Biochemist: The target is a nucleotidyltransferase domain-containing protein from the Bacillus cereus group, and the site is a helix with neighbouring loops and a strand. The binder is an antibody Fv, numbered sequentially along each chain.

Target: MNEKAQKELHTLVKQITNTNQEVVKVILFGSYAYGSPNEDSDFDLCVLVNDTVENVREIRKQIHLSVYEIMETPIDLMVYQVSKFKARASNVVTLEYKIDKEGVVLHGEQ

Starting binder: VH: EVQLVESGGGLIQPGGSLRLSCAASGLTISNYFMHWVRQAPGKGLEWVSVLRSGTTIRYADSVKGRFTISRNNSKNTLYLQMNSLRAEDTAIYYCARFGVQGNGSWGQGTLVTVSS VL: DIQMTQSPSSVSASVGDRVTITCRASQGISEFLAWYQQKPGKAPQLLIYAANKLNSGVPPRFSGSGSGTDFTLTITSLQPEDFASYYCQQADRRRRVTFGGGTKVEIK

Predicted structure:
């Protein structure tokens, strides 16, 4: 991953975590994490939020709005409560399993 | 207070060139997606171009290859270099920032007339 | 490119009327749809951002709704100052912008 993309991701993650206190973890997946991105590739971000969050769709919208003006490379957001993500990631045939095993953690622990 | 002030419009013959400027105050243009939008007399709004960075520049198909968007960060000024002008390029040209939380800004526009 | 189909192209209305303007996107867009008002000789002014949020200072008689591909601007009680042209606007993921063709709201 080139230096420009690394700087973009650092700036995006900092903005997300500073403006959305319920965010626990941010994981990069897809072409920028384990593929060969091109100039049309999006950042694929999996964002885990506290289980106390009831409206995940609204938090996803708020996260997207919080970074809209600063993001140059488009982002695809997947947002989960931590427990819901772990449940899905326990099944080896899911996308969440791959994200959990092969994704790049940008914020939070393991 | 954010202000965007366009200048450089005028009357030019077809095939000519013209450079528009947009001087900004109250915001640092290098931090935002900055746009040019035009409006031909009696017509609707037409997006022209956007600049964010050297790798994030887009043009409408109608101007691609003829127009170049750029900026000078030390002067906080956005530019539109217009080459190979055609009668269809006659319009008021606005520079703009499109906000997503009510924080957008438009200039008052500068008139470009392309006529023989 | 995403195309925005705005209708009607014009509407003749009286003070106090309810006016509805629609925009349809050629493919799904998220909530990043804006509505602008433009009076003759003036730059466009933002009315609605994020599909349904009023810009500061915009009267509550204006409202926006919709998601995905179909969006609506409603003026619930038209006032004399509302006779103007209205445009929807979207930006795609790469910040290419598309405006609707516009709607001229005229006094009857």

Structural biologist: All structures and outcomes here are model predictions, untested by experiment. Residues labelled heavy or light are the binder's; the rest are the target's.

Biochemist: Light Ala91 grazes Tyr68. Light Arg93 pairs with Asp42 and Asp76 and touches Pro74 and Ile75. Does binding get worse or better with light A91H and R93K?

Structural biologist: Better, the model says, making this the baseline. Light His91 packs against and hydrogen-bonds to Tyr68, while light Lys93 keeps the salt bridges. Fuller contact with the tyrosine may help.

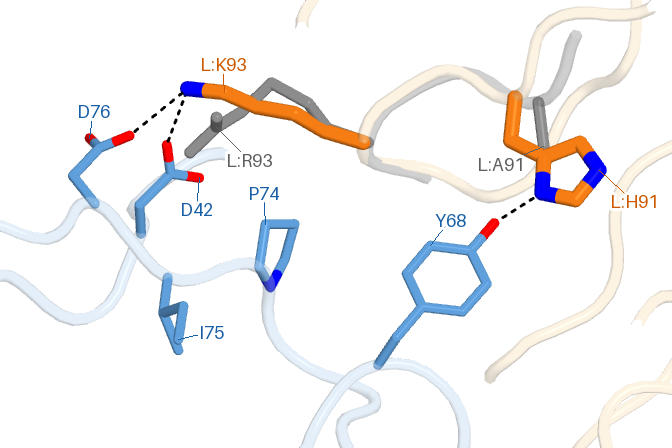
Light R93K and A91H near Asp42, Tyr68 and Asp76, with old side chains gray, new ones orange and target residues blue. Dashes in these pictures mark polar contacts in a single prediction; the text counts only contacts that most of the models share.

Biochemist: Heavy Tyr32 rests on Glu69. After heavy Y32K, with light H91Y and K93H replacing those new residues, is binding more or less avid?

Structural biologist: Much less avid, by prediction. Heavy Lys32 hardly reaches Glu69, and light Tyr91 stays on Tyr68. Light His93 moves to Tyr68 and Met71; being mostly uncharged, it probably serves the aspartates poorly.

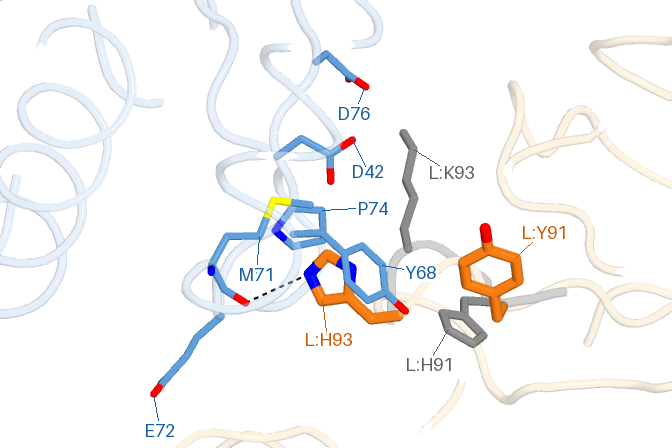
Light K93H and H91Y near Asp42, Tyr68 and Asp76.

Biochemist: Light Glu31 pairs with Arg60, light Phe32 covers His64, Leu65 and Tyr68, and light Arg95 bonds to the Tyr68 and Met71 backbones. What happens with light E31D, F32V and R95H?

Structural biologist: Predicted binding goes up, and we keep all three. Light His95 bonds to Tyr68 and the Met71 backbone, perhaps offsetting losses: light Asp31 gives up Arg60, and light Val32 touches only Tyr68.

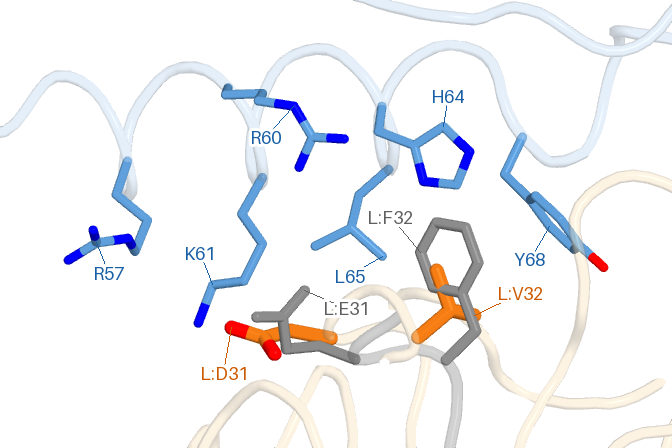
Light F32V and E31D near Arg60, His64, Leu65 and Tyr68.

Biochemist: Heavy Thr56 hydrogen-bonds to Glu72, and light Ser30 brushes His64. What should heavy T56V and light S30L do?

Structural biologist: Next to nothing in the prediction, so the baseline stands. Heavy Val56 leans on Glu72 without the bond, and light Leu30 meets His64. Loss and gain may cancel.

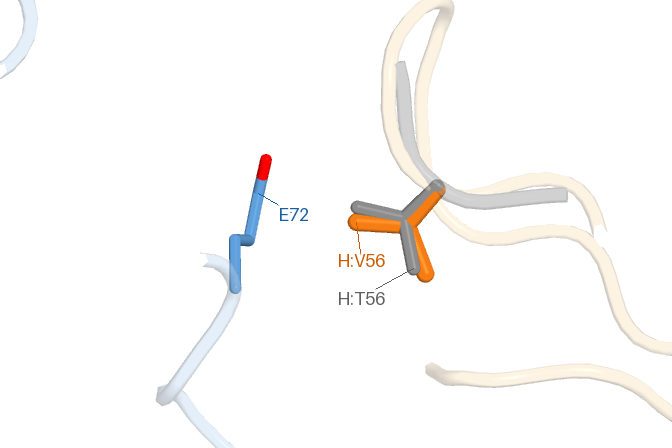
Heavy T56V beside Glu72.

Biochemist: Heavy Ser53 bonds to Glu72, light Ala50's backbone bonds to Lys61, and light Lys53 pairs with Glu58. Heavy S53P with light A50P and K53Q: stronger or weaker?

Structural biologist: Far weaker, as modelled. No reliable pose emerges, so contacts cannot explain it. Proline restricts the backbone and cannot donate hydrogen bonds, which might disturb either loop.

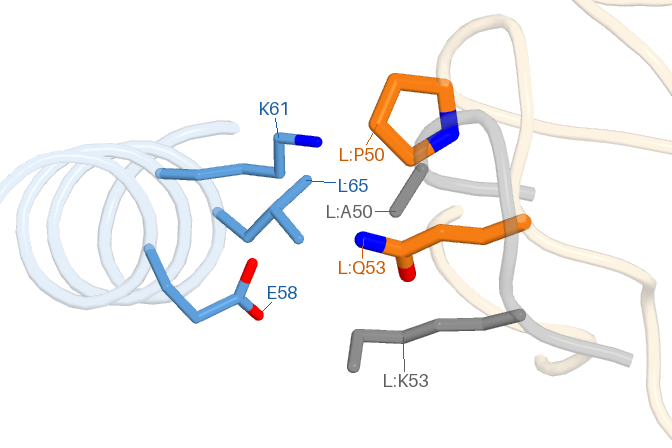
Light A50P and K53Q with Glu58, Lys61 and Leu65.

Biochemist: Heavy Thr55 bonds to Lys4, light Lys93 holds the aspartates, and light His95 holds Tyr68 and Met71. Heavy T55D with light K93R and H95Q: gain, loss or wash?

Structural biologist: A large predicted loss. Heavy Asp55 pairs with Lys4, but light Gln95 loses steady contact and light Arg93 only skims Asp42. Arginine reached the aspartates originally, so its surroundings probably matter.

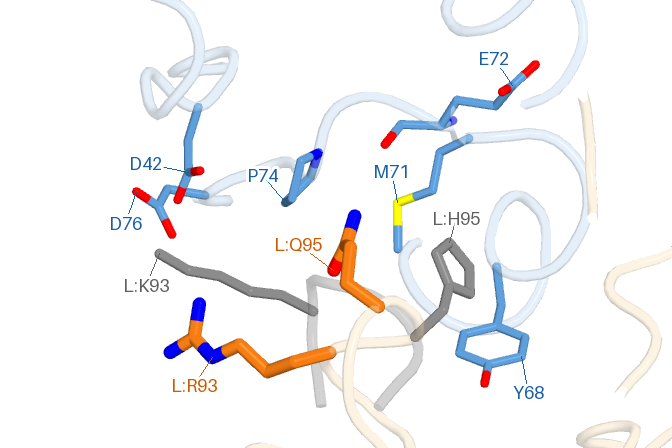
Light K93R and H95Q near Asp42, Tyr68, Met71 and Asp76.

Biochemist: Heavy Thr56 still bonds to Glu72, and heavy Gly99 has no steady partner. Worse or better with heavy T56V and G99R?

Structural biologist: Better, by prediction, and both carry forward. Heavy Val56 packs against Glu72, heavy Thr55 now bonds to it, and heavy Arg99 pairs with Glu69. That added charge pairing plausibly helps.

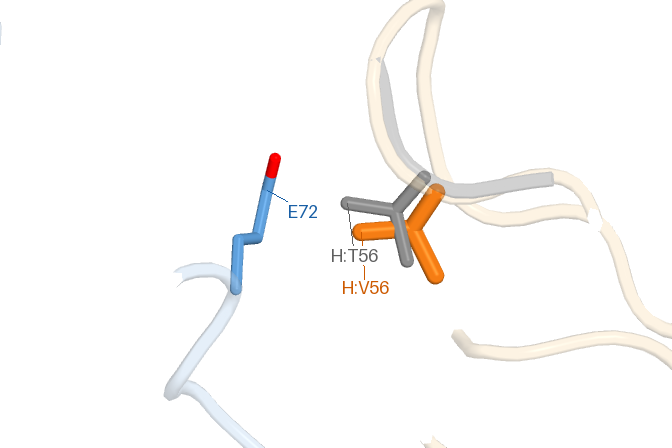
Heavy T56V next to Glu72.

Biochemist: Heavy Arg99 holds Glu69, light Ala50 touches Lys61 and Leu65, and light Asp92's backbone bonds to Tyr68. More or less avid after heavy R99H with light A50T and D92G?

Structural biologist: Far less, the model suggests. Light Gly92 keeps its bond, but heavy His99 merely touches Glu69 and light Thr50 loses Lys61. A branched side chain may fit badly against the helix.

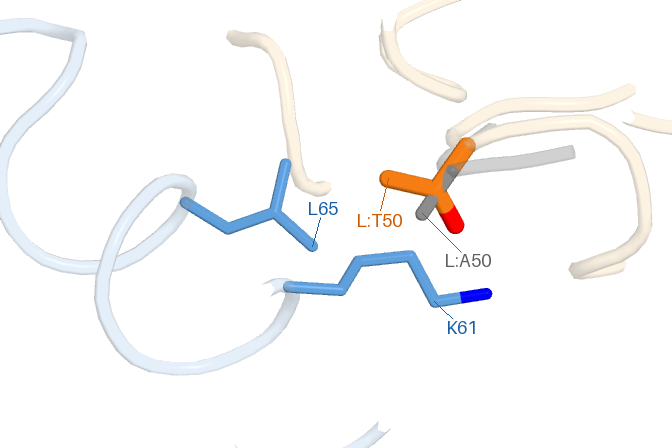
Light A50T beside Lys61 and Leu65.

Biochemist: Heavy Val100 nestles against Leu65, Tyr68 and Glu69, while light Lys53 grazes Glu58 and Gln62. What happens with heavy V100Y and light K53S?

Structural biologist: Computed binding goes down. The pose shifts, heavy Tyr100 extends to Lys61 and His64, and light Ser53 bonds to Lys61. Heavy Arg99 loses its salt bridge, perhaps because the ring needs too much room.

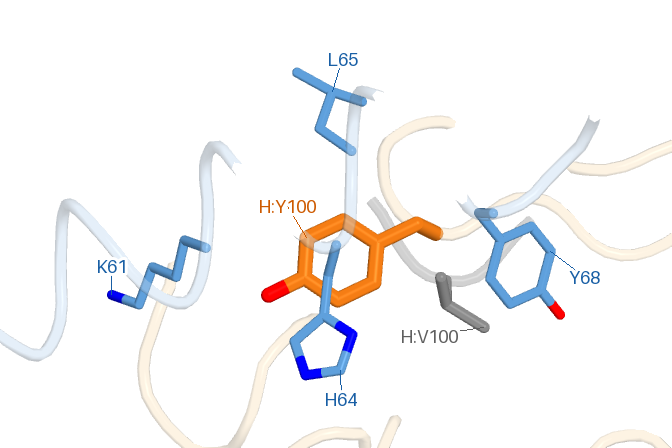
Heavy V100Y near Lys61, His64, Leu65 and Tyr68, with the old binder laid onto the new pose.

Biochemist: Light Ile29 has no steady contact, light Ser30 brushes His64, and light Asn52 brushes Lys61. What do you expect from light I29T, S30L and N52D?

Structural biologist: I expect them to strengthen binding, giving a new baseline. Light Thr29 skims Arg57 and Arg60, and light Leu30 covers His64 and Tyr68. Light Asp52 pairs with Lys61, and light Asp31 with Arg57. Acids seem to suit this basic stretch.

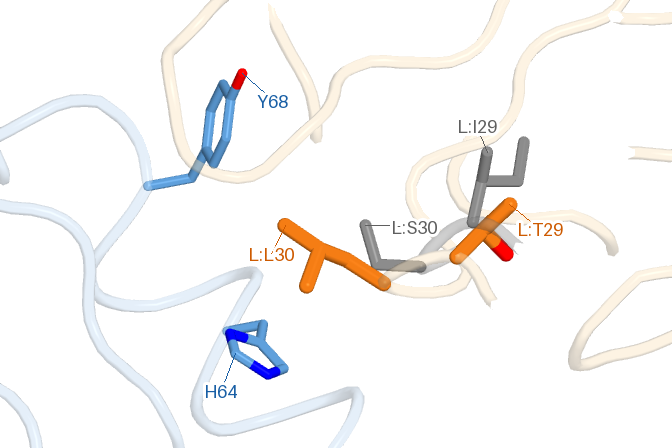
Light S30L and I29T with His64 and Tyr68.

Biochemist: Light Ala50 still meets Lys61 and Leu65, and light Lys93 the aspartates. Light A50I and K93I: stronger or weaker?

Structural biologist: Much weaker, as predicted by the model. Light Ile50 keeps Leu65 but loses Lys61, and light Ile93 turns to His64. Isoleucine cannot balance the aspartates' charge, and may crowd light position 50.

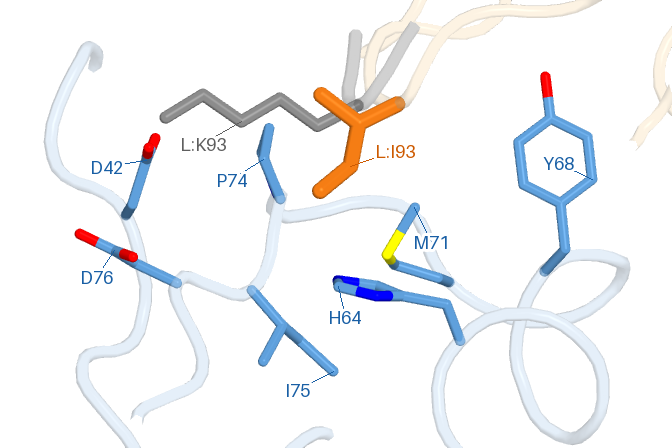
Light K93I with Asp42, His64 and Asp76.

Biochemist: Heavy Arg52 grazes Glu72, and heavy Arg99 pairs with Glu69. Heavy R52N and R99N: gain, loss or wash?

Structural biologist: A predicted wash, so neither stays. Heavy Asn52 bonds to Glu72 as heavy Ser53 lets go, and heavy Asn99 hardly reaches Glu69. That salt bridge appears dispensable here.

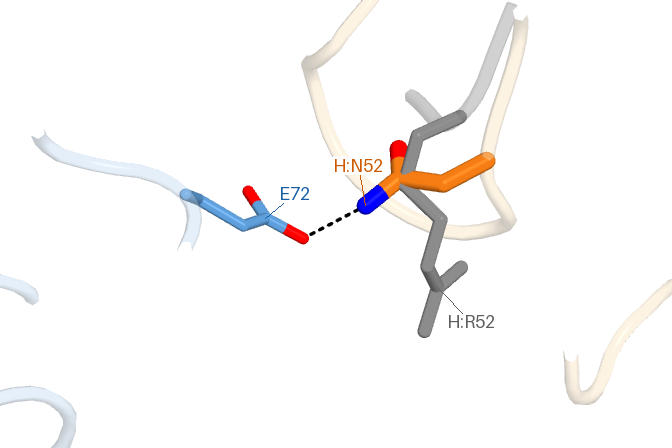
Heavy R52N beside Glu72.

Biochemist: Heavy Val100 and light Val32 both now lie against Leu65. Worse or better with heavy V100A and light V32T?

Structural biologist: Worse, the model indicates. Heavy Ala100 keeps Tyr68 and Glu69 but leaves Leu65, which light Thr32 scarcely touches. The leucine probably needs that hydrophobic cover.

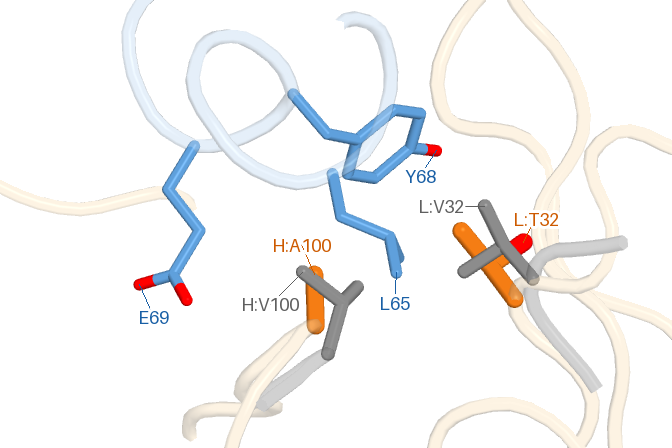
Heavy V100A and light V32T near Leu65, Tyr68 and Glu69.

Biochemist: Heavy Phe33 and Val100 touch Glu69, and heavy Ser53 bonds to Glu72. More or less avid after heavy F33W, S53Y and V100F?

Structural biologist: Less, by prediction. Heavy Trp33 gains a bond to Glu69's backbone, but heavy Tyr53 only rests on Glu72, heavy Phe100 loses valine's backbone bond to Glu69, and heavy Arg99 unpairs. Bulk may be displacing polar contacts.

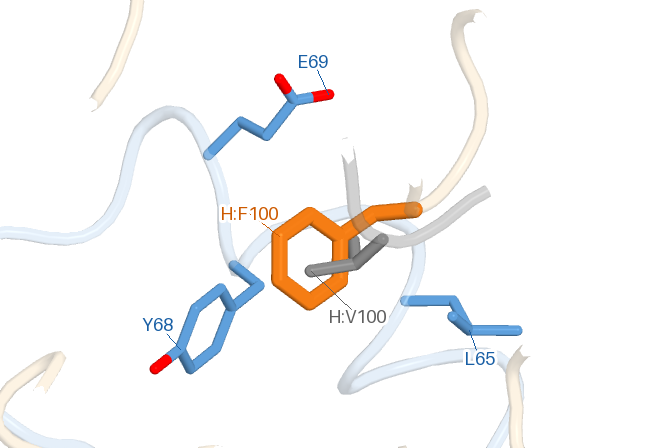
Heavy V100F against Leu65, Tyr68 and Glu69.

Biochemist: Heavy Arg52 skims Glu72, and light Asp92's backbone bonds to Tyr68. What happens with heavy R52Y and light D92G?

Structural biologist: Modelled binding goes down. Heavy Tyr52 packs against Glu72 and light Gly92 keeps the bond, yet light Arg94 loses its salt bridge to Asp42. Glycine might loosen that loop.

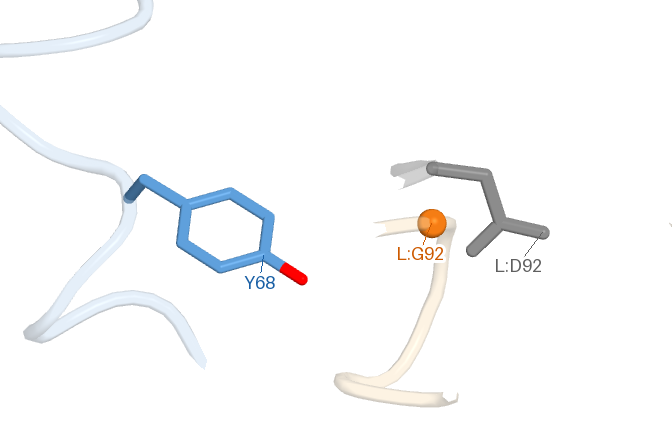
Light D92G beside Tyr68.

Biochemist: Which variant is best overall?

Structural biologist: The baseline reached with light I29T, S30L and N52D. It also carries heavy T56V and G99R and light E31D, F32V, A91H, R93K and R95H. It is predicted to bind far better than the start, in a confident pose.

Final binder: VH: EVQLVESGGGLIQPGGSLRLSCAASGLTISNYFMHWVRQAPGKGLEWVSVLRSGTVIRYADSVKGRFTISRNNSKNTLYLQMNSLRAEDTAIYYCARFRVQGNGSWGQGTLVTVSS VL: DIQMTQSPSSVSASVGDRVTITCRASQGTLDVLAWYQQKPGKAPQLLIYAADKLNSGVPPRFSGSGSGTDFTLTITSLQPEDFASYYCQQHDKRHRVTFGGGTKVEIK

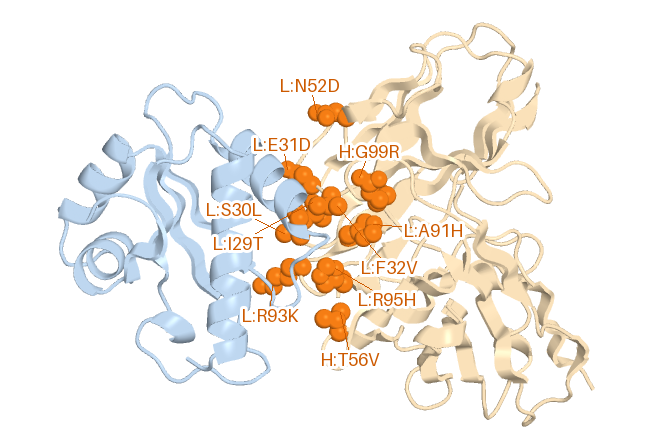
The whole final complex, target pale blue and binder pale orange, with side chains that differ from the start as orange spheres.

Biochemist: What does this target want from a binder?

Structural biologist: Changes came in groups, so individual credit is uncertain, but the predictions favor matching charges around a hydrophobic centre. That means light Lys93 and Arg94 facing Asp42 and Asp76, heavy Arg97 and optionally Arg99 facing Glu69, and light Asp31 and Asp52 facing Arg57 and Lys61. Glu72 suits small hydrogen-bond donors, such as heavy Ser53 and Thr55.

In the centre, they favor heavy Val100 and light Val32 on Leu65, with light Leu30, His91 and His95 around Tyr68. They disfavor aromatics or alanine at heavy 100, anything tried in place of light Ala50, glycine at light 92, and losing the positive charge at light 93.